# A nanobody interface with a Rosaceae TF-B3 domain-containing protein

Target, a TF-B3 domain-containing protein from Rosaceae (possibly a single domain): MERCEKELSPSDVNQRLAVTKGMLEFLPPIDPEHDVPVRVLDEMGKVYVFYLSCRQGKHRKPVFQSKQWRVFVKERGIAAGDVIYLWAEENAFHQTQYRIALLKMLFS

Starting nanobody: QLQLVESGGGLVQAGGSLRLSCTASGSTYQMGWFRQGPGKEREFVAYINWVIGITYYADSVKGRFTISRDNAKNTLYLQMNSLKSEDTAVYYCAAISVEPGKFAVWGKGTRVTVSS

Here is the predicted structure of the unmutated complex.
Amino acid sequence: MERCEKELSPSDVNQRLAVTKGMLEFLPPIDPEHDVPVRVLDEMGKVYVFYLSCRQGKHRKPVFQSKQWRVFVKERGIAAGDVIYLWAEENAFHQTQYRIALLKMLFS
Amino acid sequence: QLQLVESGGGLVQAGGSLRLSCTASGSTYQMGWFRQGPGKEREFVAYINWVIGITYYADSVKGRFTISRDNAKNTLYLQMNSLKSEDTAVYYCAAISVEPGKFAVWGKGTRVTVSS
Repeated sequence: MERCEKELSPSDVNQRLAVTKGMLEFLPPIDPEHDVPVRVLDEMGKVYVFYLSCRQGKHRKPVFQSKQWRVFVKERGIAAGDVIYLWAEENAFHQTQYRIALLKMLFS
Repeated sequence: QLQLVESGGGLVQAGGSLRLSCTASGSTYQMGWFRQGPGKEREFVAYINWVIGITYYADSVKGRFTISRDNAKNTLYLQMNSLKSEDTAVYYCAAISVEPGKFAVWGKGTRVTVSS
């Protein structure tokens, strides 16, 4: 399975996750009228639900909304320059369709 | 909480080999090795992230050192070949903390002395 990687910007850490074109190829379709839940499983077996939207704003960009995304950022201690990996992988036990993983760049 | 115990350090002749081990008690997803030589600042040696399958090495050790992990034993290894006197250092195991507000956990270090 192809994994989409993204080096996180200060905005991705402090606000919302700007979703890349590569991610959109396997994420659920954007709904212009509703936020779309995206259930992900991390490396530690925790489930997070992010909300995919592309509404409002001068430049309509798909994002994972700040409220849920920032919970993940805070719990994992994510900093700008860290890299996330996102890919499709079903897990019936956790009822998730996606995986998320983190590479800490400050470790180097 | 996550604790790291290193072993395998010792005295070895130049050109020789040594394998360091680091056993983690607790969950993490990324571990690595750092070293601090006499009168030097601590420097990066290698890291491994086994969830995404990435390893990375400092230029000074590429081709001589190999980082690996035994998932069943929760143990990190550093195989050091073709050792040089400049590899003399205290080697520290490190792991990324899964606790909020804490970046990394460090071992106490294991000494490696490479004699000529």

Numbering runs sequentially along each chain, without an antibody scheme. Every structure and binding outcome here is a computational prediction, not a measurement.

The site centres on target residues Leu102 to Phe107, a strand running into a loop. Binder Asn49 and Gln30 hydrogen-bond to its backbone, while binder Tyr29 rests against target Glu43, Met44, Arg76 and Leu102. Each trial modifies the current lead, initially the starting nanobody.

## The three binding loops

Trial 1 puts proline in place of Gly101 and arginine in place of Lys102, in the binder's CDR3. Predicted binding is weaker. Neither original residue has a persistent target contact and the variant has no reliable pose, so contacts do not explain the loss.

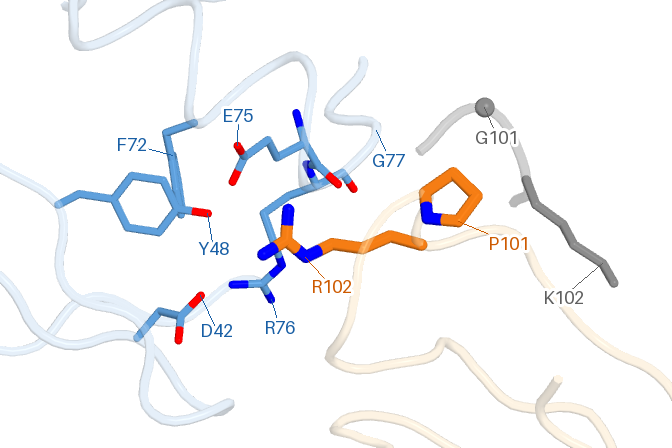
Proline in place of Gly101 and arginine in place of Lys102, overlaid on the earlier pose near target Glu75 and Arg76, with old side chains gray, new ones orange and target residues blue. Throughout, dashed lines are the polar contacts of just the one model drawn; some don't hold up in repeat predictions, and the text doesn't count them.

Trial 2 combines glycine in place of Ser27, serine in place of Tyr29, asparagine in place of Ile52 and tyrosine in place of Ala94. Predicted binding is far weaker, and the placement uncertain. Losing the Tyr29 ring, or Ile52's packing against target Tyr85 and Leu103, may contribute.

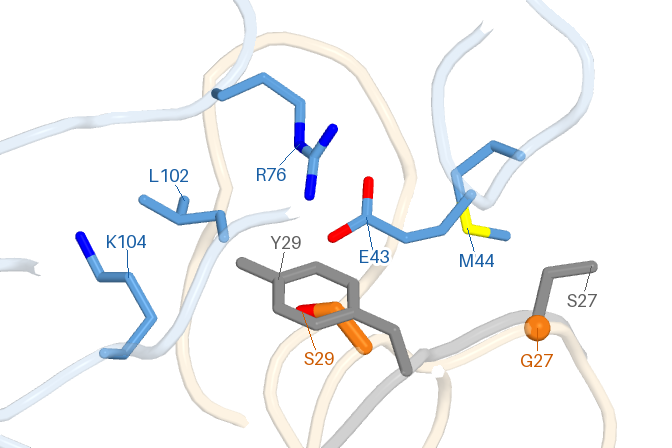
Serine in place of Tyr29 and glycine in place of Ser27, overlaid on the earlier pose near target Met44.

Trial 3, phenylalanine in place of Tyr29 in CDR1, gives weaker predicted binding. Only a hydroxyl is removed. It may help beside target Glu43 and Arg76 in this background, but there is no dependable pose to check.

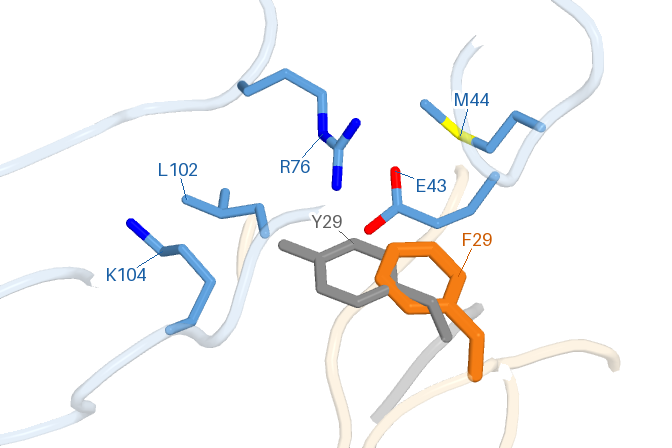
Phenylalanine in place of Tyr29, near target Glu43, Met44 and Arg76.

Trial 4 repeats phenylalanine in place of Tyr29, adding arginine in place of Ile54 and tryptophan in place of Tyr56. The result is much weaker predicted binding. In the current lead's CDR2, Ile54 only grazes target Tyr85 and Leu103, and Tyr56 has no regular partner. Where their larger replacements sit is unresolved.

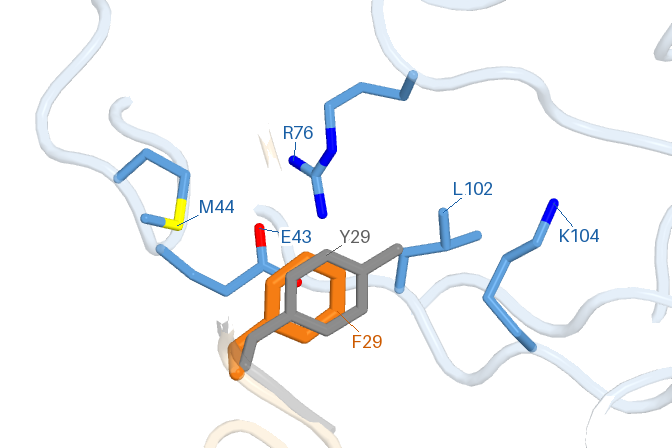
Phenylalanine in place of Tyr29, overlaid on the earlier pose near target Glu43 and Met44.

Trial 5 has just arginine in place of Ile54 and tryptophan in place of Tyr56. Again predicted binding is far weaker, without a settled pose. The pair is therefore enough for a large loss, which the sparse original contacts leave unexplained. The starting nanobody remains the current lead.

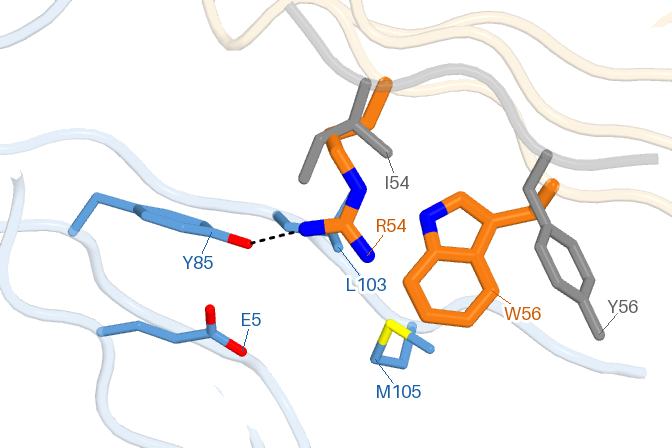
Arginine in place of Ile54 and tryptophan in place of Tyr56, near target Tyr85 and Leu103.

## Target Glu43 and the C-terminal segment

Trial 6 introduces histidine in place of Asn49, valine in place of Ile96, aspartate in place of Pro100 and proline in place of Gly101. Predicted binding is stronger, and all four enter the current lead. Like asparagine, binder His49 bonds to the target's Leu102 backbone and touches Leu103, but it also hydrogen-bonds to target Glu43. Binder Pro101 gains packing against target Arg76 and Gly77. The binder's Val96 keeps the old contacts, and its Asp100 makes no lasting ones. This trial cannot apportion the gain.

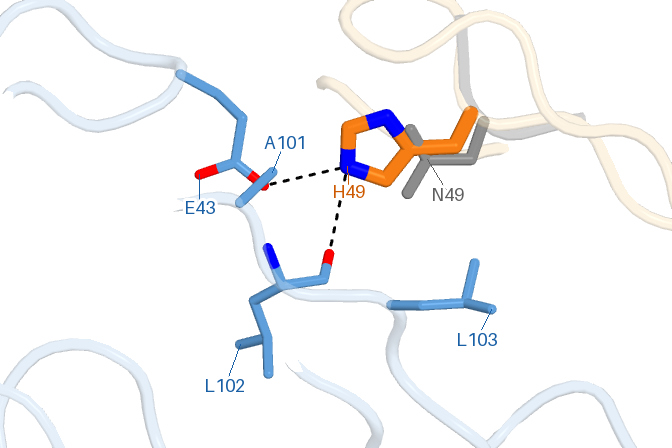
Histidine in place of Asn49, near target Glu43, Leu102 and Leu103.

Trial 7 puts proline in place of Gln30 and leucine in place of Ile54, and predicted binding becomes far weaker. No trustworthy pose emerges. Binder Ile54 had rested on target Tyr85, while Gln30 lay along target Leu103, Lys104 and Phe107, bonding to the Lys104 backbone. Proline cannot donate a hydrogen bond and restricts loop shape, which may disrupt that fit.

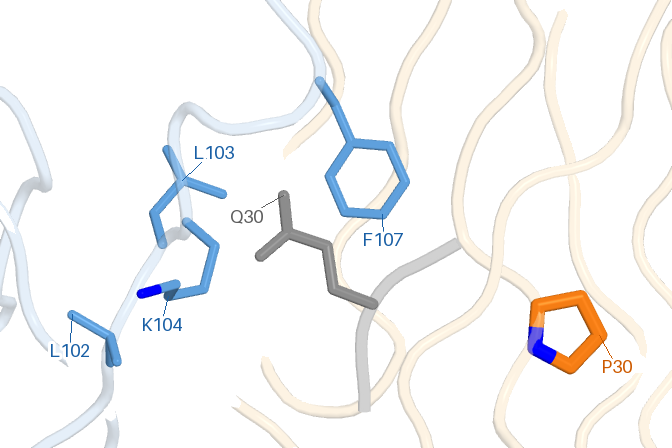
Proline in place of Gln30, overlaid on the earlier pose near target Lys104.

With phenylalanine in place of Tyr29 and arginine in place of Lys102, trial 8 yields stronger predicted binding. Both are kept. Binder Phe29 gives up a hydrogen bond to target Arg76 and lies against Glu43 and Met44, while binder Arg102 settles against target Arg76 and Gly77. Phenylalanine alone was unfavorable in trial 3, so either the arginine compensates or the altered surroundings suit it better.

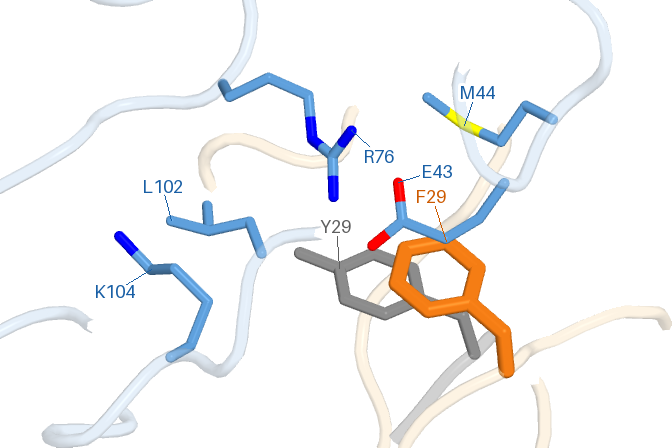
Phenylalanine in place of Tyr29, near target Glu43, Met44 and Arg76.

Trial 9 brings aspartate in place of Gly53, tryptophan in place of Tyr56 and isoleucine in place of Val96. Predicted binding is stronger, making this the current lead. The restored isoleucine reaches target Lys104 as well as Phe107, and binder Ala104 gains a backbone hydrogen bond with target Ser108. The tryptophan covers target Met105 as tyrosine did, and the aspartate, like glycine, only brushes target Arg3. Added nonpolar bulk may help, though no replacement is isolated.

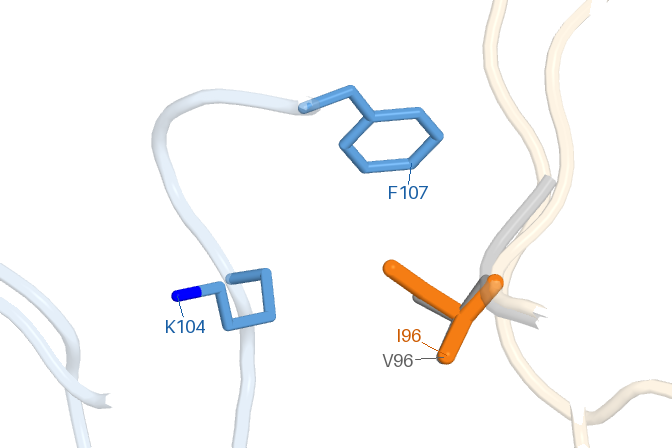
Isoleucine in place of Val96, near target Lys104 and Phe107.

Trial 10 tests aspartate in place of Gln30, asparagine in place of Tyr47, threonine in place of Ile52 and leucine in place of Ala104. Far weaker predicted binding follows. The nanobody shifts to a different pose on target Asn91 to His94. All four original residues bonded through backbone groups, to target Lys104, Met105, Arg3 and Ser108 respectively, so several anchors are probably disturbed together.

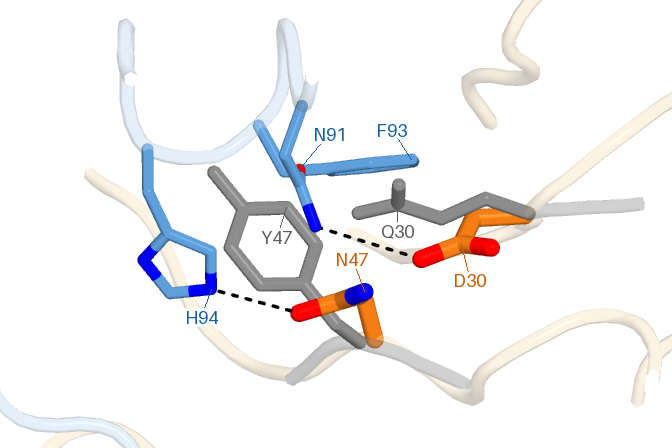
Aspartate in place of Gln30 and asparagine in place of Tyr47, with the old binder overlaid on the new pose near target Asn91, Phe93 and His94.

## The flanks at target Arg76 and Tyr85

Trial 11 places tyrosine in place of Met31 and tyrosine in place of Arg102. Predicted binding is weaker. Binder position 31 stays marginal to the interface. Binder Tyr102 bonds to the target's Lys74 backbone but loses arginine's packing against target Glu75 and Arg76. New contacts from the binder's Trp56 and Trp106 do not rescue the design. A positive side chain may better suit this helix end and its glutamate.

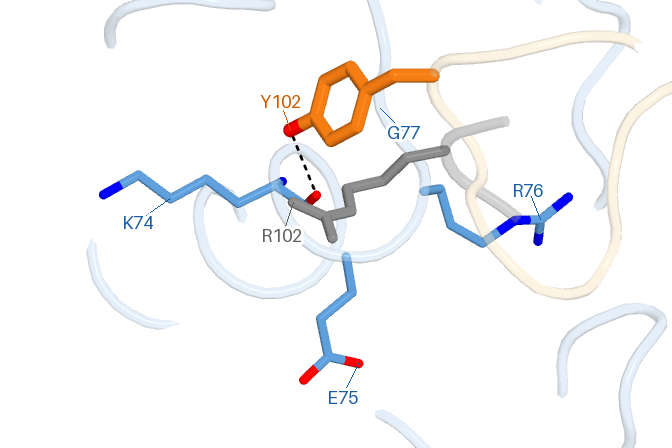
Tyrosine in place of Arg102, near target Lys74 to Gly77.

In trial 12, arginine in place of Ile54 makes predicted binding stronger and joins the current lead. Isoleucine simply leaned on target Tyr85, whereas arginine hydrogen-bonds to it and forms a salt bridge with target Glu5. Nearby, binder Val51 gains contacts with target Arg3 and Trp87. Charge pairing plausibly helps, but apparently needs support from the rest of the interface, since the same arginine featured in the large losses of trials 4 and 5.

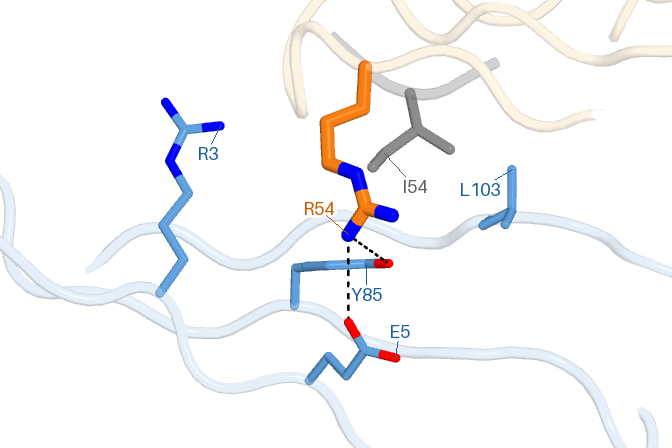
Arginine in place of Ile54, near target Glu5 and Tyr85.

Trial 13 pairs methionine in place of Phe29 with threonine in place of Ile52. Predicted binding is much weaker. Methionine retains the ring's partners and adds target Arg76. Threonine keeps the backbone bond to target Arg3, losing target Ala101 but gaining Trp87. The contacts hardly explain so large a drop, though a polar threonine may fit this largely nonpolar patch poorly.

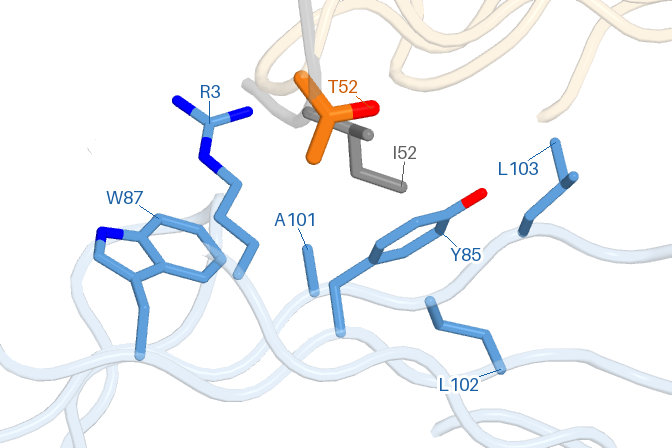
Threonine in place of Ile52, near target Arg3, Tyr85 and Trp87.

## The central strand and the target's Met44 loop

Trial 14, with threonine in place of Gln30 and valine in place of Ala104, leaves predicted binding far weaker. Valine reaches target Phe107, but threonine loses glutamine's hold on target Leu103 and Lys104, and binder Tyr47 releases target Met105. Threonine is probably too short to reach the target backbone.

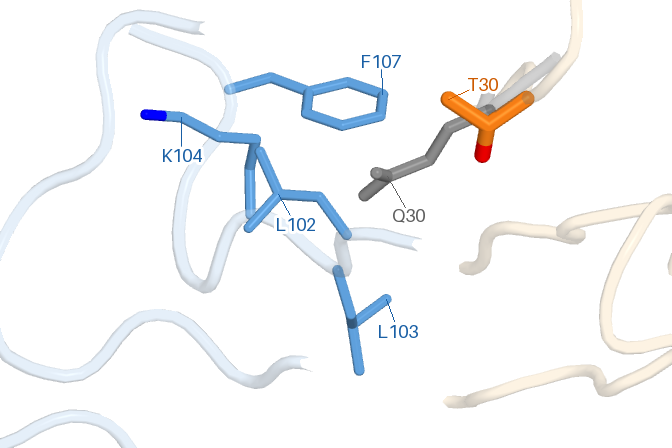
Threonine in place of Gln30, near target Leu103 and Lys104.

Trial 15 combines methionine in place of Phe29, glycine in place of Arg54, valine in place of Ala94 and glycine in place of Arg102. Predicted binding is weaker. Methionine preserves contact with target Glu43 and Met44, and valine finds target Leu106. The glycines remove the salt bridge to target Glu5 and most packing on target Glu75 to Gly77, a likely cost on both flanks.

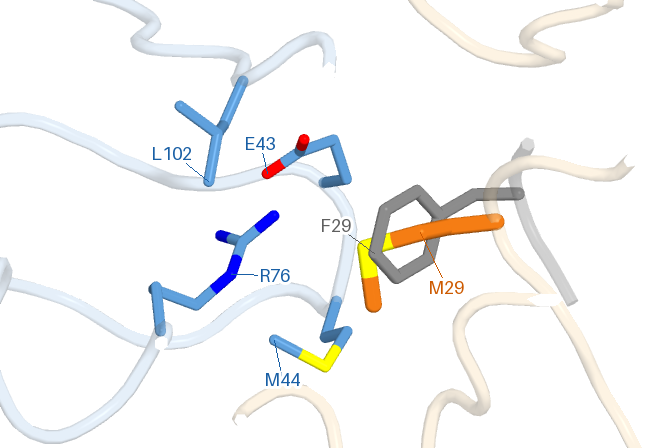
Methionine in place of Phe29, near target Glu43 and Met44.

Trial 16 restores asparagine in place of His49. Predicted binding is far weaker. The bond to the target's Leu102 backbone survives, but the hydrogen bond and packing with target Glu43 disappear, and binder Gln30, Ile52 and Trp56 each lose some packing. This single replacement shows that histidine matters here, probably by bridging the target's loop and strand.

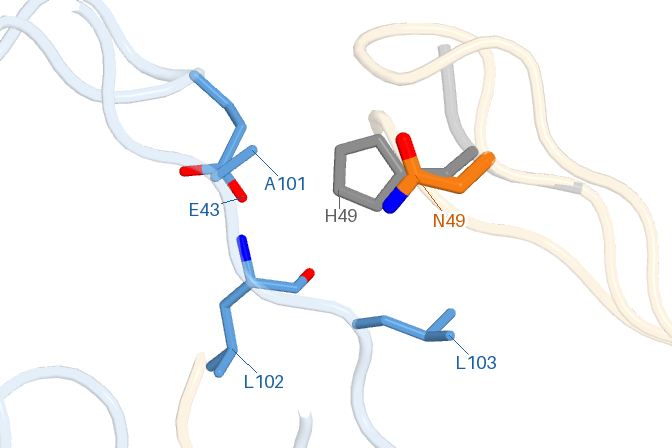
Asparagine in place of His49, near target Glu43 and Leu102.

Trial 17 uses lysine in place of Phe29, histidine in place of Val51 and tyrosine in place of Arg54, with much weaker predicted binding. Lysine keeps target Met44 but loses Glu43. Histidine exchanges target Arg3 and Trp87 for a hydrogen bond to target Arg99. Tyrosine lies against target Tyr85 and Leu103 but cannot form the salt bridge. The new contacts seem poor substitutes for the old.

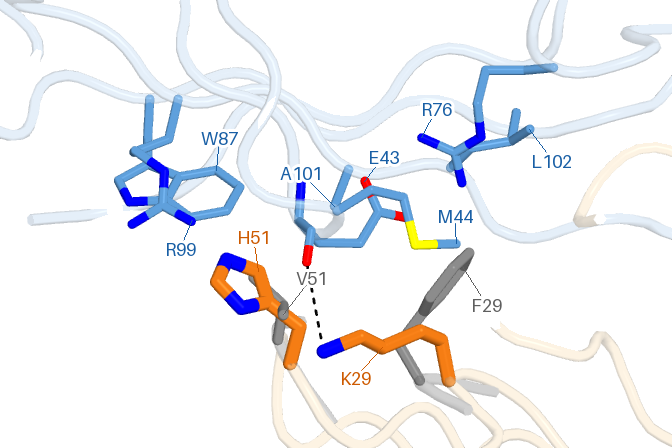
Histidine in place of Val51 and lysine in place of Phe29, near target Glu43, Met44 and Arg99.

Trial 18 puts glutamate in place of both Phe29 and Gln30, and tyrosine in place of Trp56. Predicted binding is far weaker, with no clear placement. Negative charges near target Glu43 may be repelled, and the smaller ring may cover target Tyr85 and Leu103 less well than tryptophan.

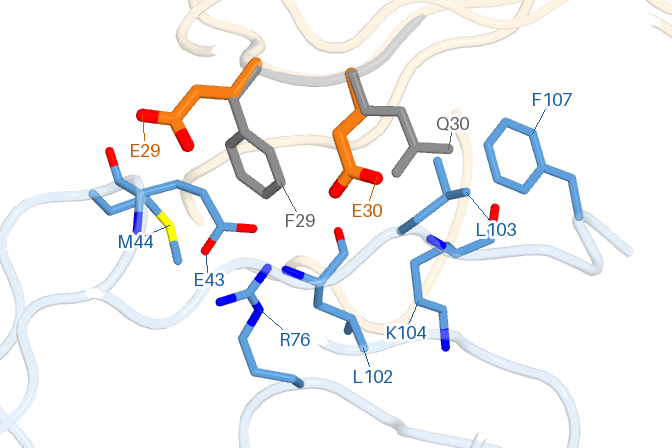
Glutamate in place of Phe29 and Gln30, overlaid on the earlier pose near target Glu43 and Lys104.

Trial 19 has isoleucine in place of Gln30 and arginine in place of Ile96. Predicted binding is much weaker, and the pose is undetermined. Both original residues touch target Lys104. Isoleucine lacks glutamine's hydrogen-bonding amide, and arginine may repel the lysine.

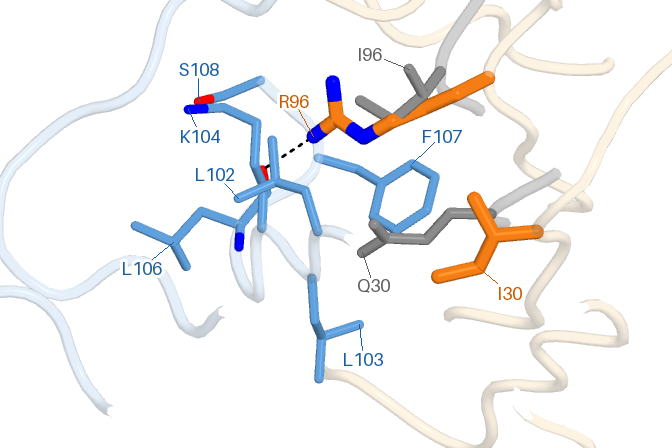
Arginine in place of Ile96 and isoleucine in place of Gln30, near target Lys104 and Phe107.

## The whole interface

The best design comes from trial 12, with far stronger predicted binding than the start. It differs by carrying Phe29, His49, Asp53, Arg54, Trp56, Asp100, Pro101 and Arg102.

Final nanobody: QLQLVESGGGLVQAGGSLRLSCTASGSTFQMGWFRQGPGKEREFVAYIHWVIDRTWYADSVKGRFTISRDNAKNTLYLQMNSLKSEDTAVYYCAAISVEDPRFAVWGKGTRVTVSS

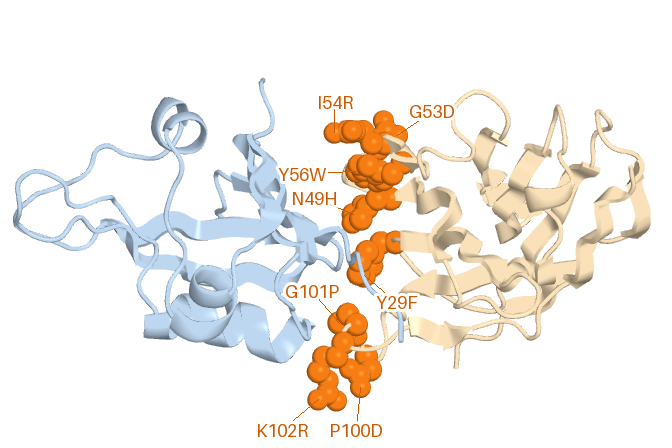
The final complex, with the target pale blue, the binder pale orange and side chains that differ from the start as orange spheres.

The predictions favor a binder that hydrogen-bonds to the target backbone at Leu102, Lys104 and Met105, here through binder His49, Gln30 and Tyr47. Single replacements give the clearest support to histidine at 49, which also reaches target Glu43, and, in the developed interface, to arginine at 54 opposite target Glu5.

Combined replacements suggest, less firmly, that the binder benefits from an aromatic ring at 29 against target Met44, isoleucine at 52 and tryptophan at 56 around target Tyr85, a nonpolar side chain at 96 beside target Lys104, and proline at 101 with arginine at 102 near target Arg76.

The predictions disfavor designs that replace binder Gln30, make position 52 polar, put charge at 29 or 96, or remove the flanking arginines. These preferences depend on context, so a replacement that fares poorly in one background can merit another trial after its neighbors change.